Variants of a minibinder against a ribonuclease P protein

The target is the ribonuclease P protein component from Methylophilaceae: MQTKLTKLTKTDEFSSVFNFRKRLSSQHLSFHYQPNALSLFRLGMVVGKKTQKLAVKRNYMRRVLRELMRKKQEQLLNFDIVIRIQKSFYRNDFVDIETEVDQMIARLKK

The starting design is a 77-residue minibinder: SDEDKAIKKFAKILVAEVEAVLRKAKAEGGDAWLVTWFTDKKVAEAFAKEARKAGLIAKAEEVNDKYSVITELGPNQ

Here is the predicted structure of the unmutated complex.
């Protein structure tokens, strides 16, 4: 018998998992996302050197977002999301970043 | 088994998509990770294995019966 996973691997419709046609923006972040039928949450995080030249600070921002999204992962099942960090943020911005993330997740789920 | 073959095929497809996103981010001058959270350990392990075969850095973690794999381009990509 075909399993759910076997059925997915037989379809060519799995071609655009990271086709980021839907977009939401906040002060520091851009979410590029698409629903998926895979019972997965997939998260990409992109920050360019033009946004922040220091690798240690880019790593900080990615770690903050990974942890915020990890805590919310059950709400995000069946979504593929790429977060592009479009403005650098720092430790004293954390509350603002958490607010931005919460608001964008709420908008995404509508 | 048929399930194992389907998991491997799915993992290869997923790795190809992840690699494309990582390469696009690198081409745009950025650093990127992708984190995939799985509910099935076999699928997560197959994905991590296939990612490493493709030359990606893949780190698997398990927290509270949830499985994540963080992927990045390798040093020669």

The site centres on a target strand running from Phe41 to Val47, with Leu38 and Leu40 in the loop before it. Around it lie helical target residues, including Val17, Phe18, Arg58, Arg62, Arg66 and Arg70. Nothing here is measured in an experiment: all structures and binding effects are computed predictions. Each round mutates the working design, meaning the best so far, and is compared with it. Mutations are always in the binder.

Round 1 examines Lys9Gln in the binder's helix. The starting design has no reliable placement on the target, so Lys9 has no assignable contacts. Predicted binding is essentially unaffected. Gln9 only grazes target Thr9, apparently too little to anchor the binder, and the start remains the working design.

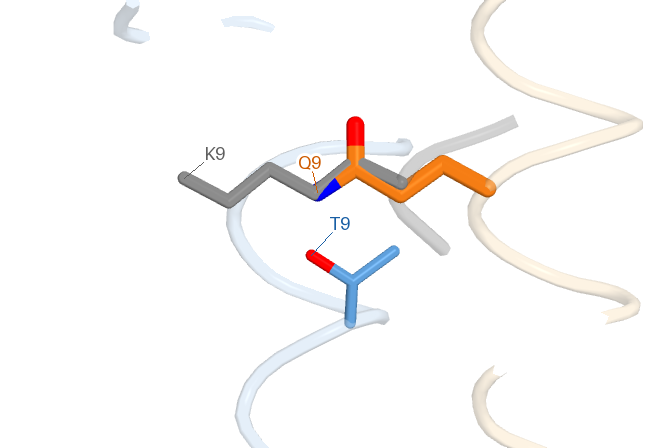
Lys9Gln is shown near target Thr9, with the old side chain gray, the new one orange and the target blue. Only one of the repeated predictions is pictured each time, with dashes for its possible hydrogen bonds; only those that persist from model to model count as bonds in the text.

Round 2 introduces Val35Thr + Val63Glu + Ile70Glu, on the first, second and third strands respectively, again with no dependable earlier contacts. Predicted affinity increases greatly, and this becomes the working design. Thr35 forms a backbone hydrogen bond with target Leu43. Glu63 makes a salt bridge to target Arg70, while Glu70 lies against target Arg62 and Arg66 and pairs with their charges. Acidic side chains plausibly suit this basic helix and help align the strands, but no single mutation can be credited.

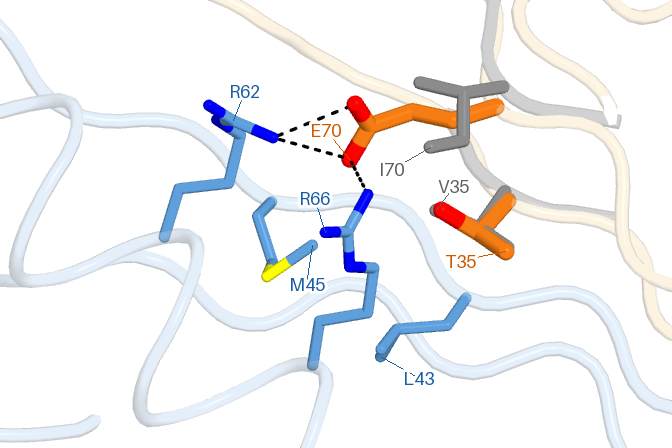
Val35Thr and Ile70Glu are shown with target Leu43, Met45, Arg62 and Arg66.

Round 3 tries Glu28Tyr + Thr35Ala + Glu70Tyr. Glu28, on the helix, forms a salt bridge with target Arg84, and Thr35 and Glu70 make the contacts just described. The variant is expected to lose much affinity and is set aside. Ala35 keeps the backbone bond, but Tyr28 finds no lasting partner and Tyr70 only rests against target Arg66. Binder Asp31 and Trp33 also lose some packing. The missing charge pairs may contribute, though the mutations cannot be separated.

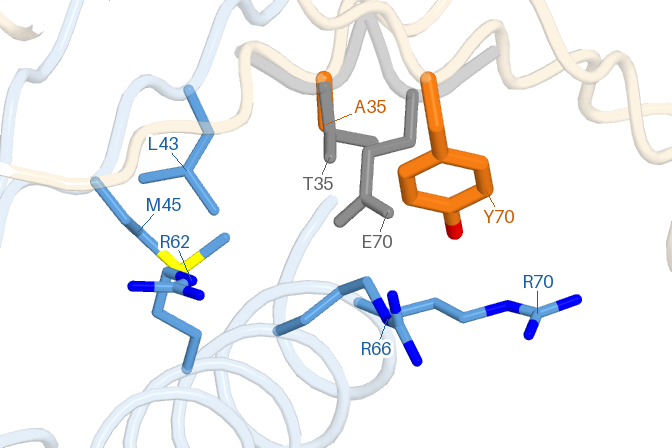
Thr35Ala and Glu70Tyr are shown with target Leu43, Met45, Arg62, Arg66 and Arg70.

Round 4 combines Lys9His + Val21Ile + Thr36Met. From the helix, Lys9 touches target Thr9 and Val21 touches target Phe18; Thr36, on the first strand, meets target Leu40 and Arg42. The computed effect on binding is strongly unfavorable, and none is kept. Ile21 preserves its contact, but His9 and binder Ile13 come away from target Thr9, and Met36 retains only target Arg42. A new salt bridge from binder Glu61 to target Arg66 does not compensate. Looser packing is a possible cause, with no one mutation identifiable as its source.

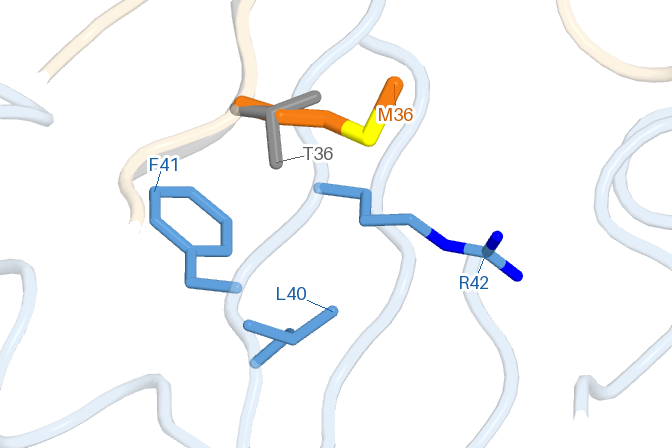
Thr36Met is shown with target Leu40, Phe41 and Arg42.

Round 5 makes Trp33Gln on the first strand. Trp33 pairs its backbone with target Met45 and lies against that residue and target Val47, Arg58 and Arg62. The variant is predicted to rank far below the working design as a binder. Gln33 keeps the backbone bond, touches target Arg62 and hydrogen-bonds to target Arg66, but the remaining packing disappears. Binder Glu70 also loses target Arg62. The broad indole probably covers nonpolar side chains and arginine stems that glutamine cannot span, and Trp33 stays.

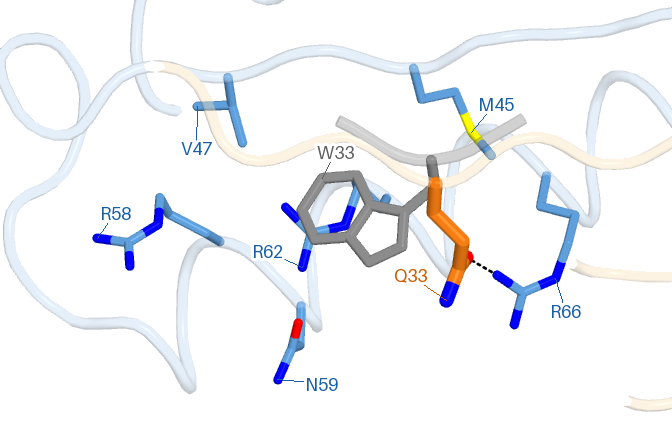
Trp33Gln is shown with target Met45, Val47, Arg58, Arg62 and Arg66.

Round 6 examines Trp37Phe, further along that strand. Trp37 bonds to the backbone of target Phe41 and contacts target Phe41, Leu43, Arg66, Arg70 and Gln73. Modelled binding is about the same, so the mutation is not carried forward. Phe37 keeps all these partners except target Arg66, while the binder's helix loses contacts with target Leu5 and Thr9. The smaller ring seems able to do most of the same local work.

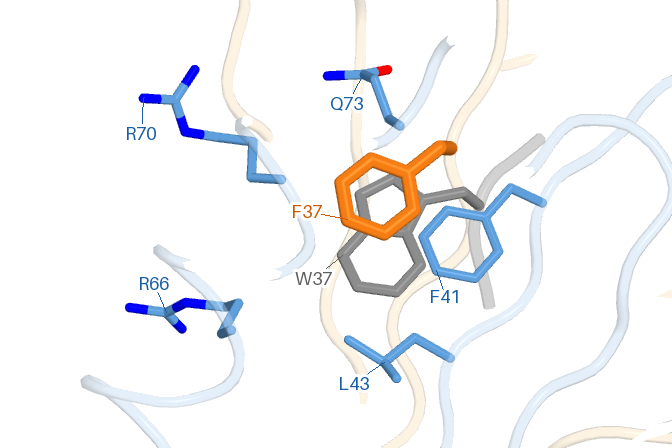
Trp37Phe is shown with target Phe41, Leu43, Arg66, Arg70 and Gln73.

Round 7 introduces Phe10Ala in the helix, where Phe10 sits against target Leu5 and Leu8. Predicted affinity decreases, and Phe10 is retained. Ala10 reaches only target Leu5, suggesting that a methyl group covers too little of this hydrophobic patch.

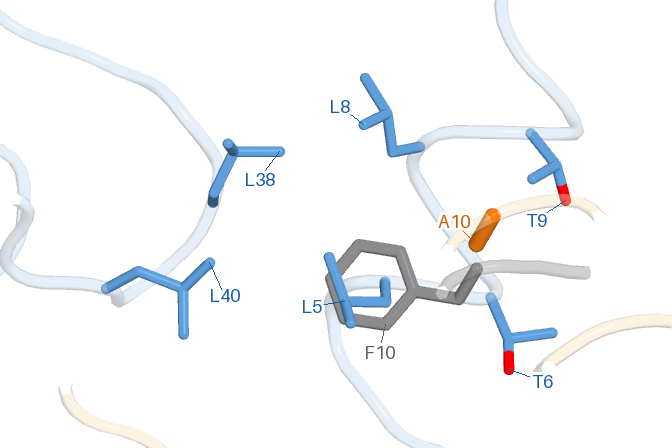
Phe10Ala is shown with target Leu5, Leu8, Thr9, Leu38 and Leu40.

Round 8 tries Glu28Gln, at the helix position that pairs with target Arg84. The variant is expected to roughly match the affinity of the working design, which stays. Gln28 only brushes the arginine, while binder Val21 and Leu34 gain contact with target Phe14. This salt bridge appears dispensable, so its loss alone is unlikely to explain round 3.

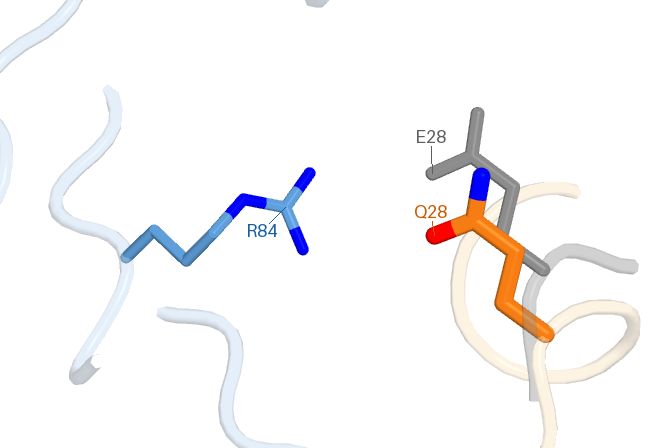
Glu28Gln is shown with target Arg84.

Round 9 makes Leu34Phe on the first strand, where Leu34 rests on target Gly44. The computed effect on binding is favorable, and Phe34 enters the working design. Its contacts extend across target Arg42, Leu43 and Gly44. Glycine has no side chain and leaves room on the face of a sheet, which an aromatic ring probably fills more fully than leucine.

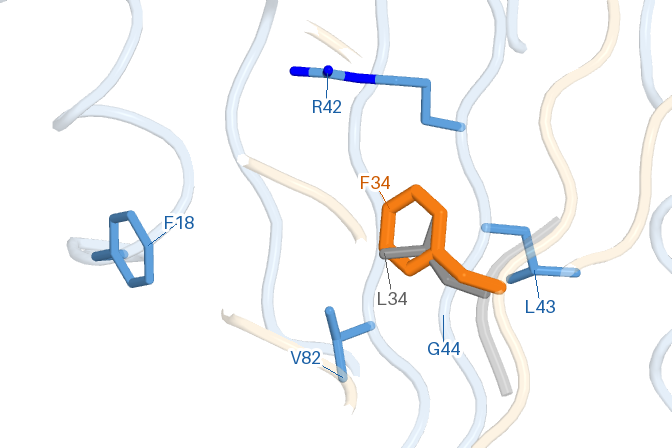
Leu34Phe is shown with target Phe18, Arg42, Leu43, Gly44 and Val82.

Round 10 tries Asp2Glu at the start of the helix, where Asp2 scarcely reaches target Gln2. In predicted binding, the variant ranks alongside the working design and is not adopted. Glu2 has no persistent contact, although binder Phe34 picks up target Phe18. The position seems too peripheral for the acid's length to matter.

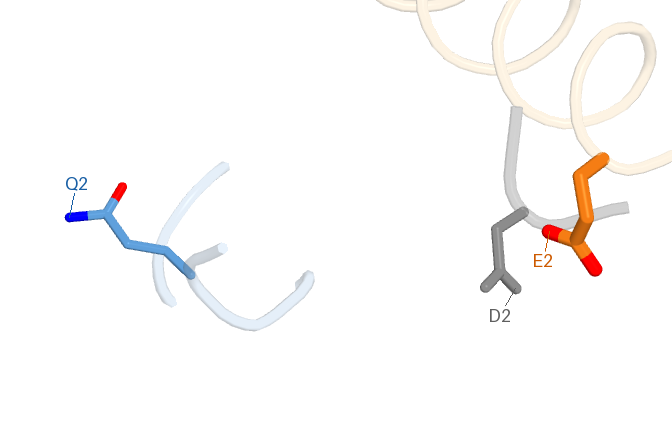
Asp2Glu is shown with target Gln2.

Round 11 examines Phe10Val + Gly29Asn + Glu70Leu. Phe10 now touches target Leu5 and Leu38, loop residue Gly29 skims target Gly48 and Lys49, and Glu70 pairs with target Arg62 and Arg66. Predicted binding is largely unaffected, and the working design stands. Val10 meets target Leu5 and Thr9, Asn29 remains marginal, and Leu70 leans on target Arg66 without salt bridges. Binder Trp33 loses some packing, but binder Asp31 gains a salt bridge and a backbone hydrogen bond to target Arg62. That shift may offset the missing charge at position 70.

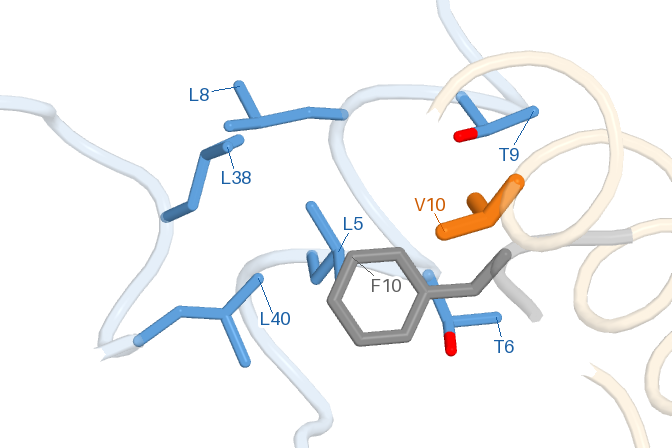
Phe10Val is shown with target Leu5, Leu8, Thr9, Leu38 and Leu40.

Round 12 introduces Trp37Phe into the design now carrying Phe34. Trp37 has the same target partners as in round 6. Predicted affinity increases, and Phe37 joins the working design. It again gives up only target Arg66, but this time binder Phe10 gains target Leu40 and binder Glu17 gains target Phe18. The local contacts do not explain the difference; the helix may settle better in this background. A mutation that is neutral in one sequence can help in a close relative.

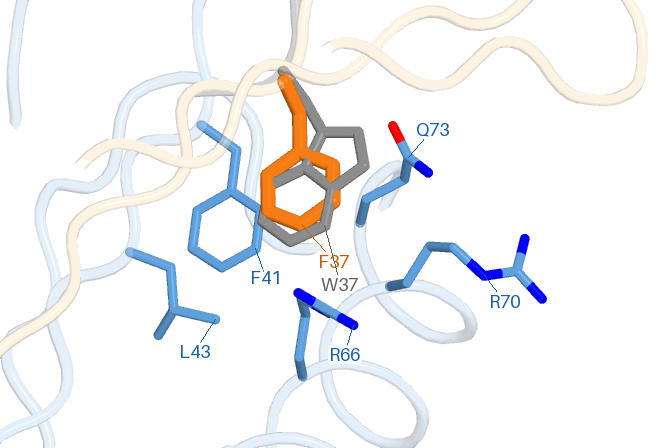
Trp37Phe is shown among target Phe41, Leu43, Arg66, Arg70 and Gln73.

Round 13 tries Leu14Asp in the helix, where Leu14 contacts target Leu40. The variant is expected to lose a great deal of affinity and is dropped. Asp14 makes only glancing contact with target Arg42. Binder Phe10 leaves target Leu38 and Leu40, and binder Glu17 leaves target Phe18. A short, charged side chain is costly to bury and poor at supporting a helix, and either property could unsettle this patch.

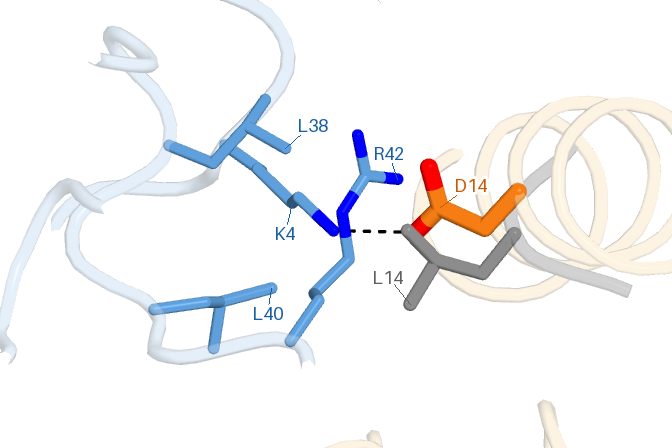
Leu14Asp is shown with target Lys4, Leu38, Leu40 and Arg42.

Round 14 makes Asp31Asn on the first strand. Asp31 shares a backbone hydrogen bond with target Val47 and a salt bridge with target Arg58. The computed effect on binding is about null, so Asp31 stays. Asn31 preserves the backbone pairing and hydrogen-bonds to the arginine, while the helix's contacts with target Val17 and Phe18 shift to later turns. A neutral polar group seems an adequate substitute for the charge.

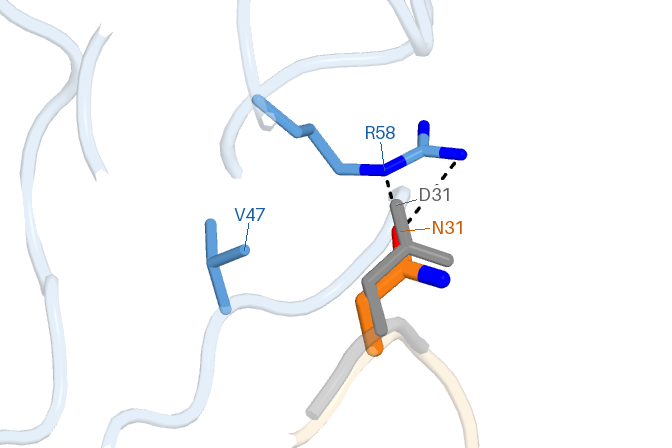
Asp31Asn is shown with target Val47 and Arg58.

Round 15 tries Asp31Glu, starting from the same contacts with target Val47 and Arg58. The variant is predicted to bind on a level with the working design, which is kept. Glu31 holds the backbone bond and salt bridge, though it no longer packs against the arginine. The tolerance here may reflect that every residue tried preserves both strand pairing and a polar link to target Arg58.

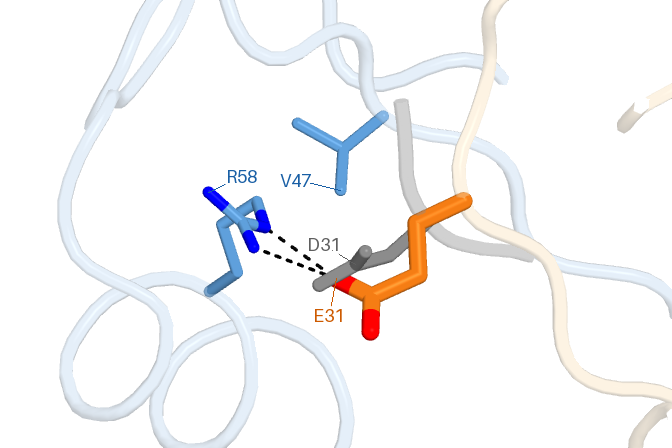
Asp31Glu is shown with target Val47 and Arg58.

Round 16 examines Glu17Lys in the helix. Glu17 lies against target Val17 and Phe18 and forms a salt bridge with target Arg42. Modelled binding is sharply diminished, and Glu17 stays. Lys17 loses those contacts and touches target Phe14 instead. Reversing the charge probably turns attraction to the arginine into repulsion, although lost packing may also count.

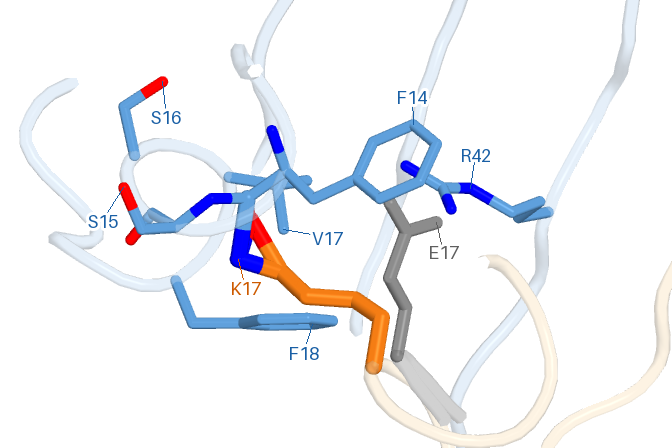
Glu17Lys is shown with target Phe14, Val17, Phe18 and Arg42.

Round 17 introduces Ala25Ile late in the helix, where Ala25 touches target Val46. This leaves predicted affinity about unchanged, and the mutation is not kept. Ile25 meets the same valine and nothing new, so the extra bulk appears to fit without adding anything useful.

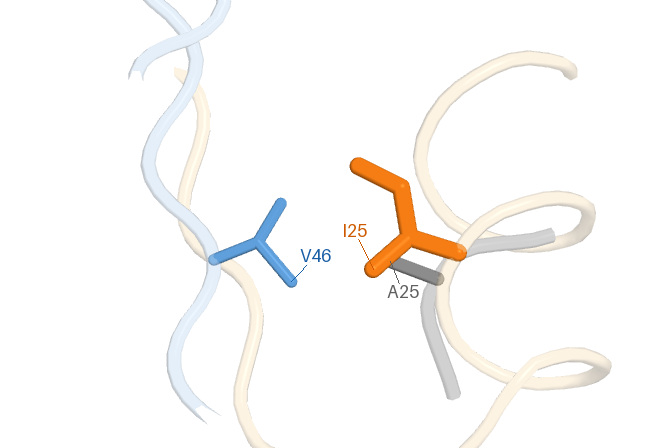
Ala25Ile is shown with target Val46.

Round 18 tries Ala20Lys, at a helix position with no stable target contact. The variant is expected to keep about the affinity of the working design and does not replace it. Lys20 also finds no partner, although some packing shifts elsewhere. The contrast with round 16 suggests that the cost of a positive charge depends on where it sits.

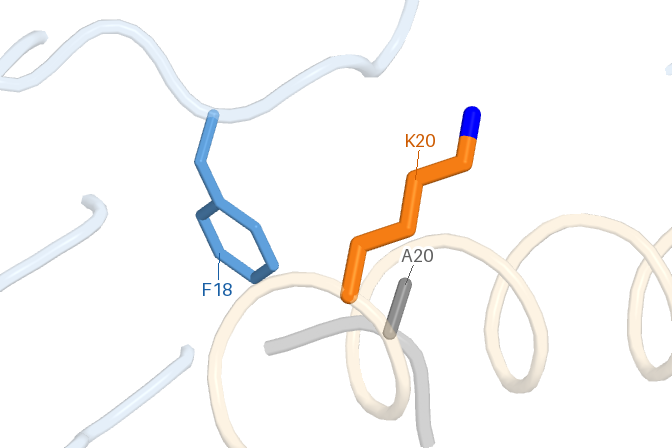
Ala20Lys is shown with target Phe18.

Round 19 makes Phe38Val on the first strand, where Phe38 rests against target Leu40. The computed effect on binding is strongly unfavorable, and Phe38 stays. Val38 still touches that leucine, but binder Leu14 no longer does, and binder Glu70 loses its packing against target Arg62. The large ring may support the surrounding hydrophobic cluster in a way valine cannot.

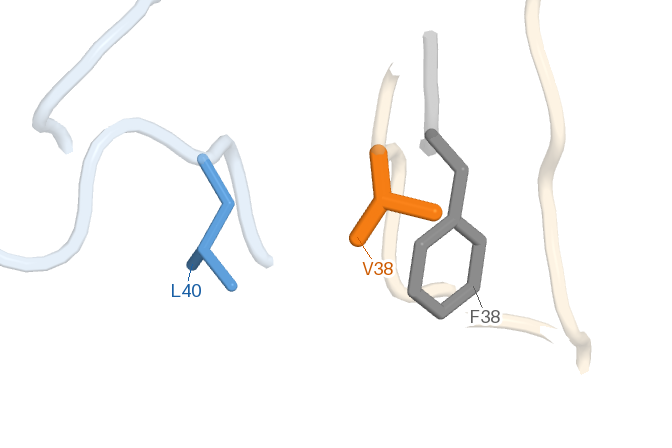
Phe38Val is shown with target Leu40.

The best design overall is the one from round 12, carrying Leu34Phe + Val35Thr + Trp37Phe + Val63Glu + Ile70Glu. It is predicted to bind far better than the start, with a confidently modelled interface.

Its sequence is: SDEDKAIKKFAKILVAEVEAVLRKAKAEGGDAWFTTFFTDKKVAEAFAKEARKAGLIAKAEEENDKYSVETELGPNQ

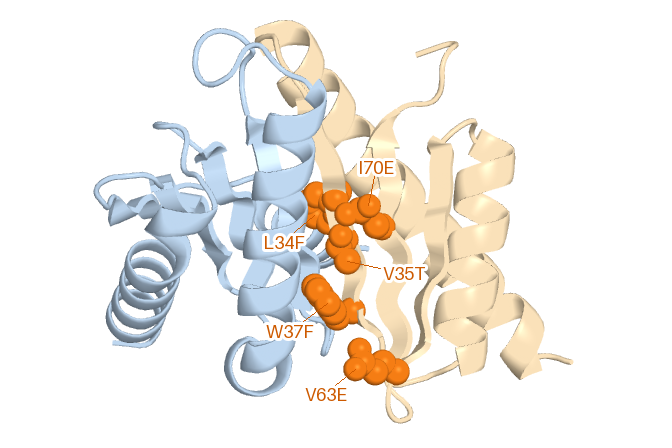
The whole final complex is shown with the target pale blue, the binder pale orange and the side chains that differ from the start as orange spheres.

The predictions favor a binder that pairs a strand with the target's, using backbone hydrogen bonds from binder positions 31, 33, 35 and 37 to target Val47, Met45, Leu43 and Phe41. Along that strand they favor aromatic side chains: Trp33 across target Met45, Val47 and the nearby arginines, Phe34 over target Gly44, and Phe38 at target Leu40. With Phe34 present, phenylalanine is preferred to tryptophan at 37. On the binder's helix, they favor hydrophobic Phe10 and Leu14 by the target's leucines, and acidic Glu17 facing target Arg42.

Charge pairing completes the modelled interface, with Glu63 and Glu70 facing target Arg70, Arg62 and Arg66, and binder Lys66 meeting target Glu74. Those binder glutamates arrive together with Thr35, so their separate worth is uncertain, and leucine at 70 is tolerated in one combination. Binder positions 2, 20, 25, 28 and 31 accept the single mutations tried. The predictions argue against replacing the rings at 10, 33 or 38 with much smaller side chains in isolation, putting an acid at 14, or placing a positive charge at 17.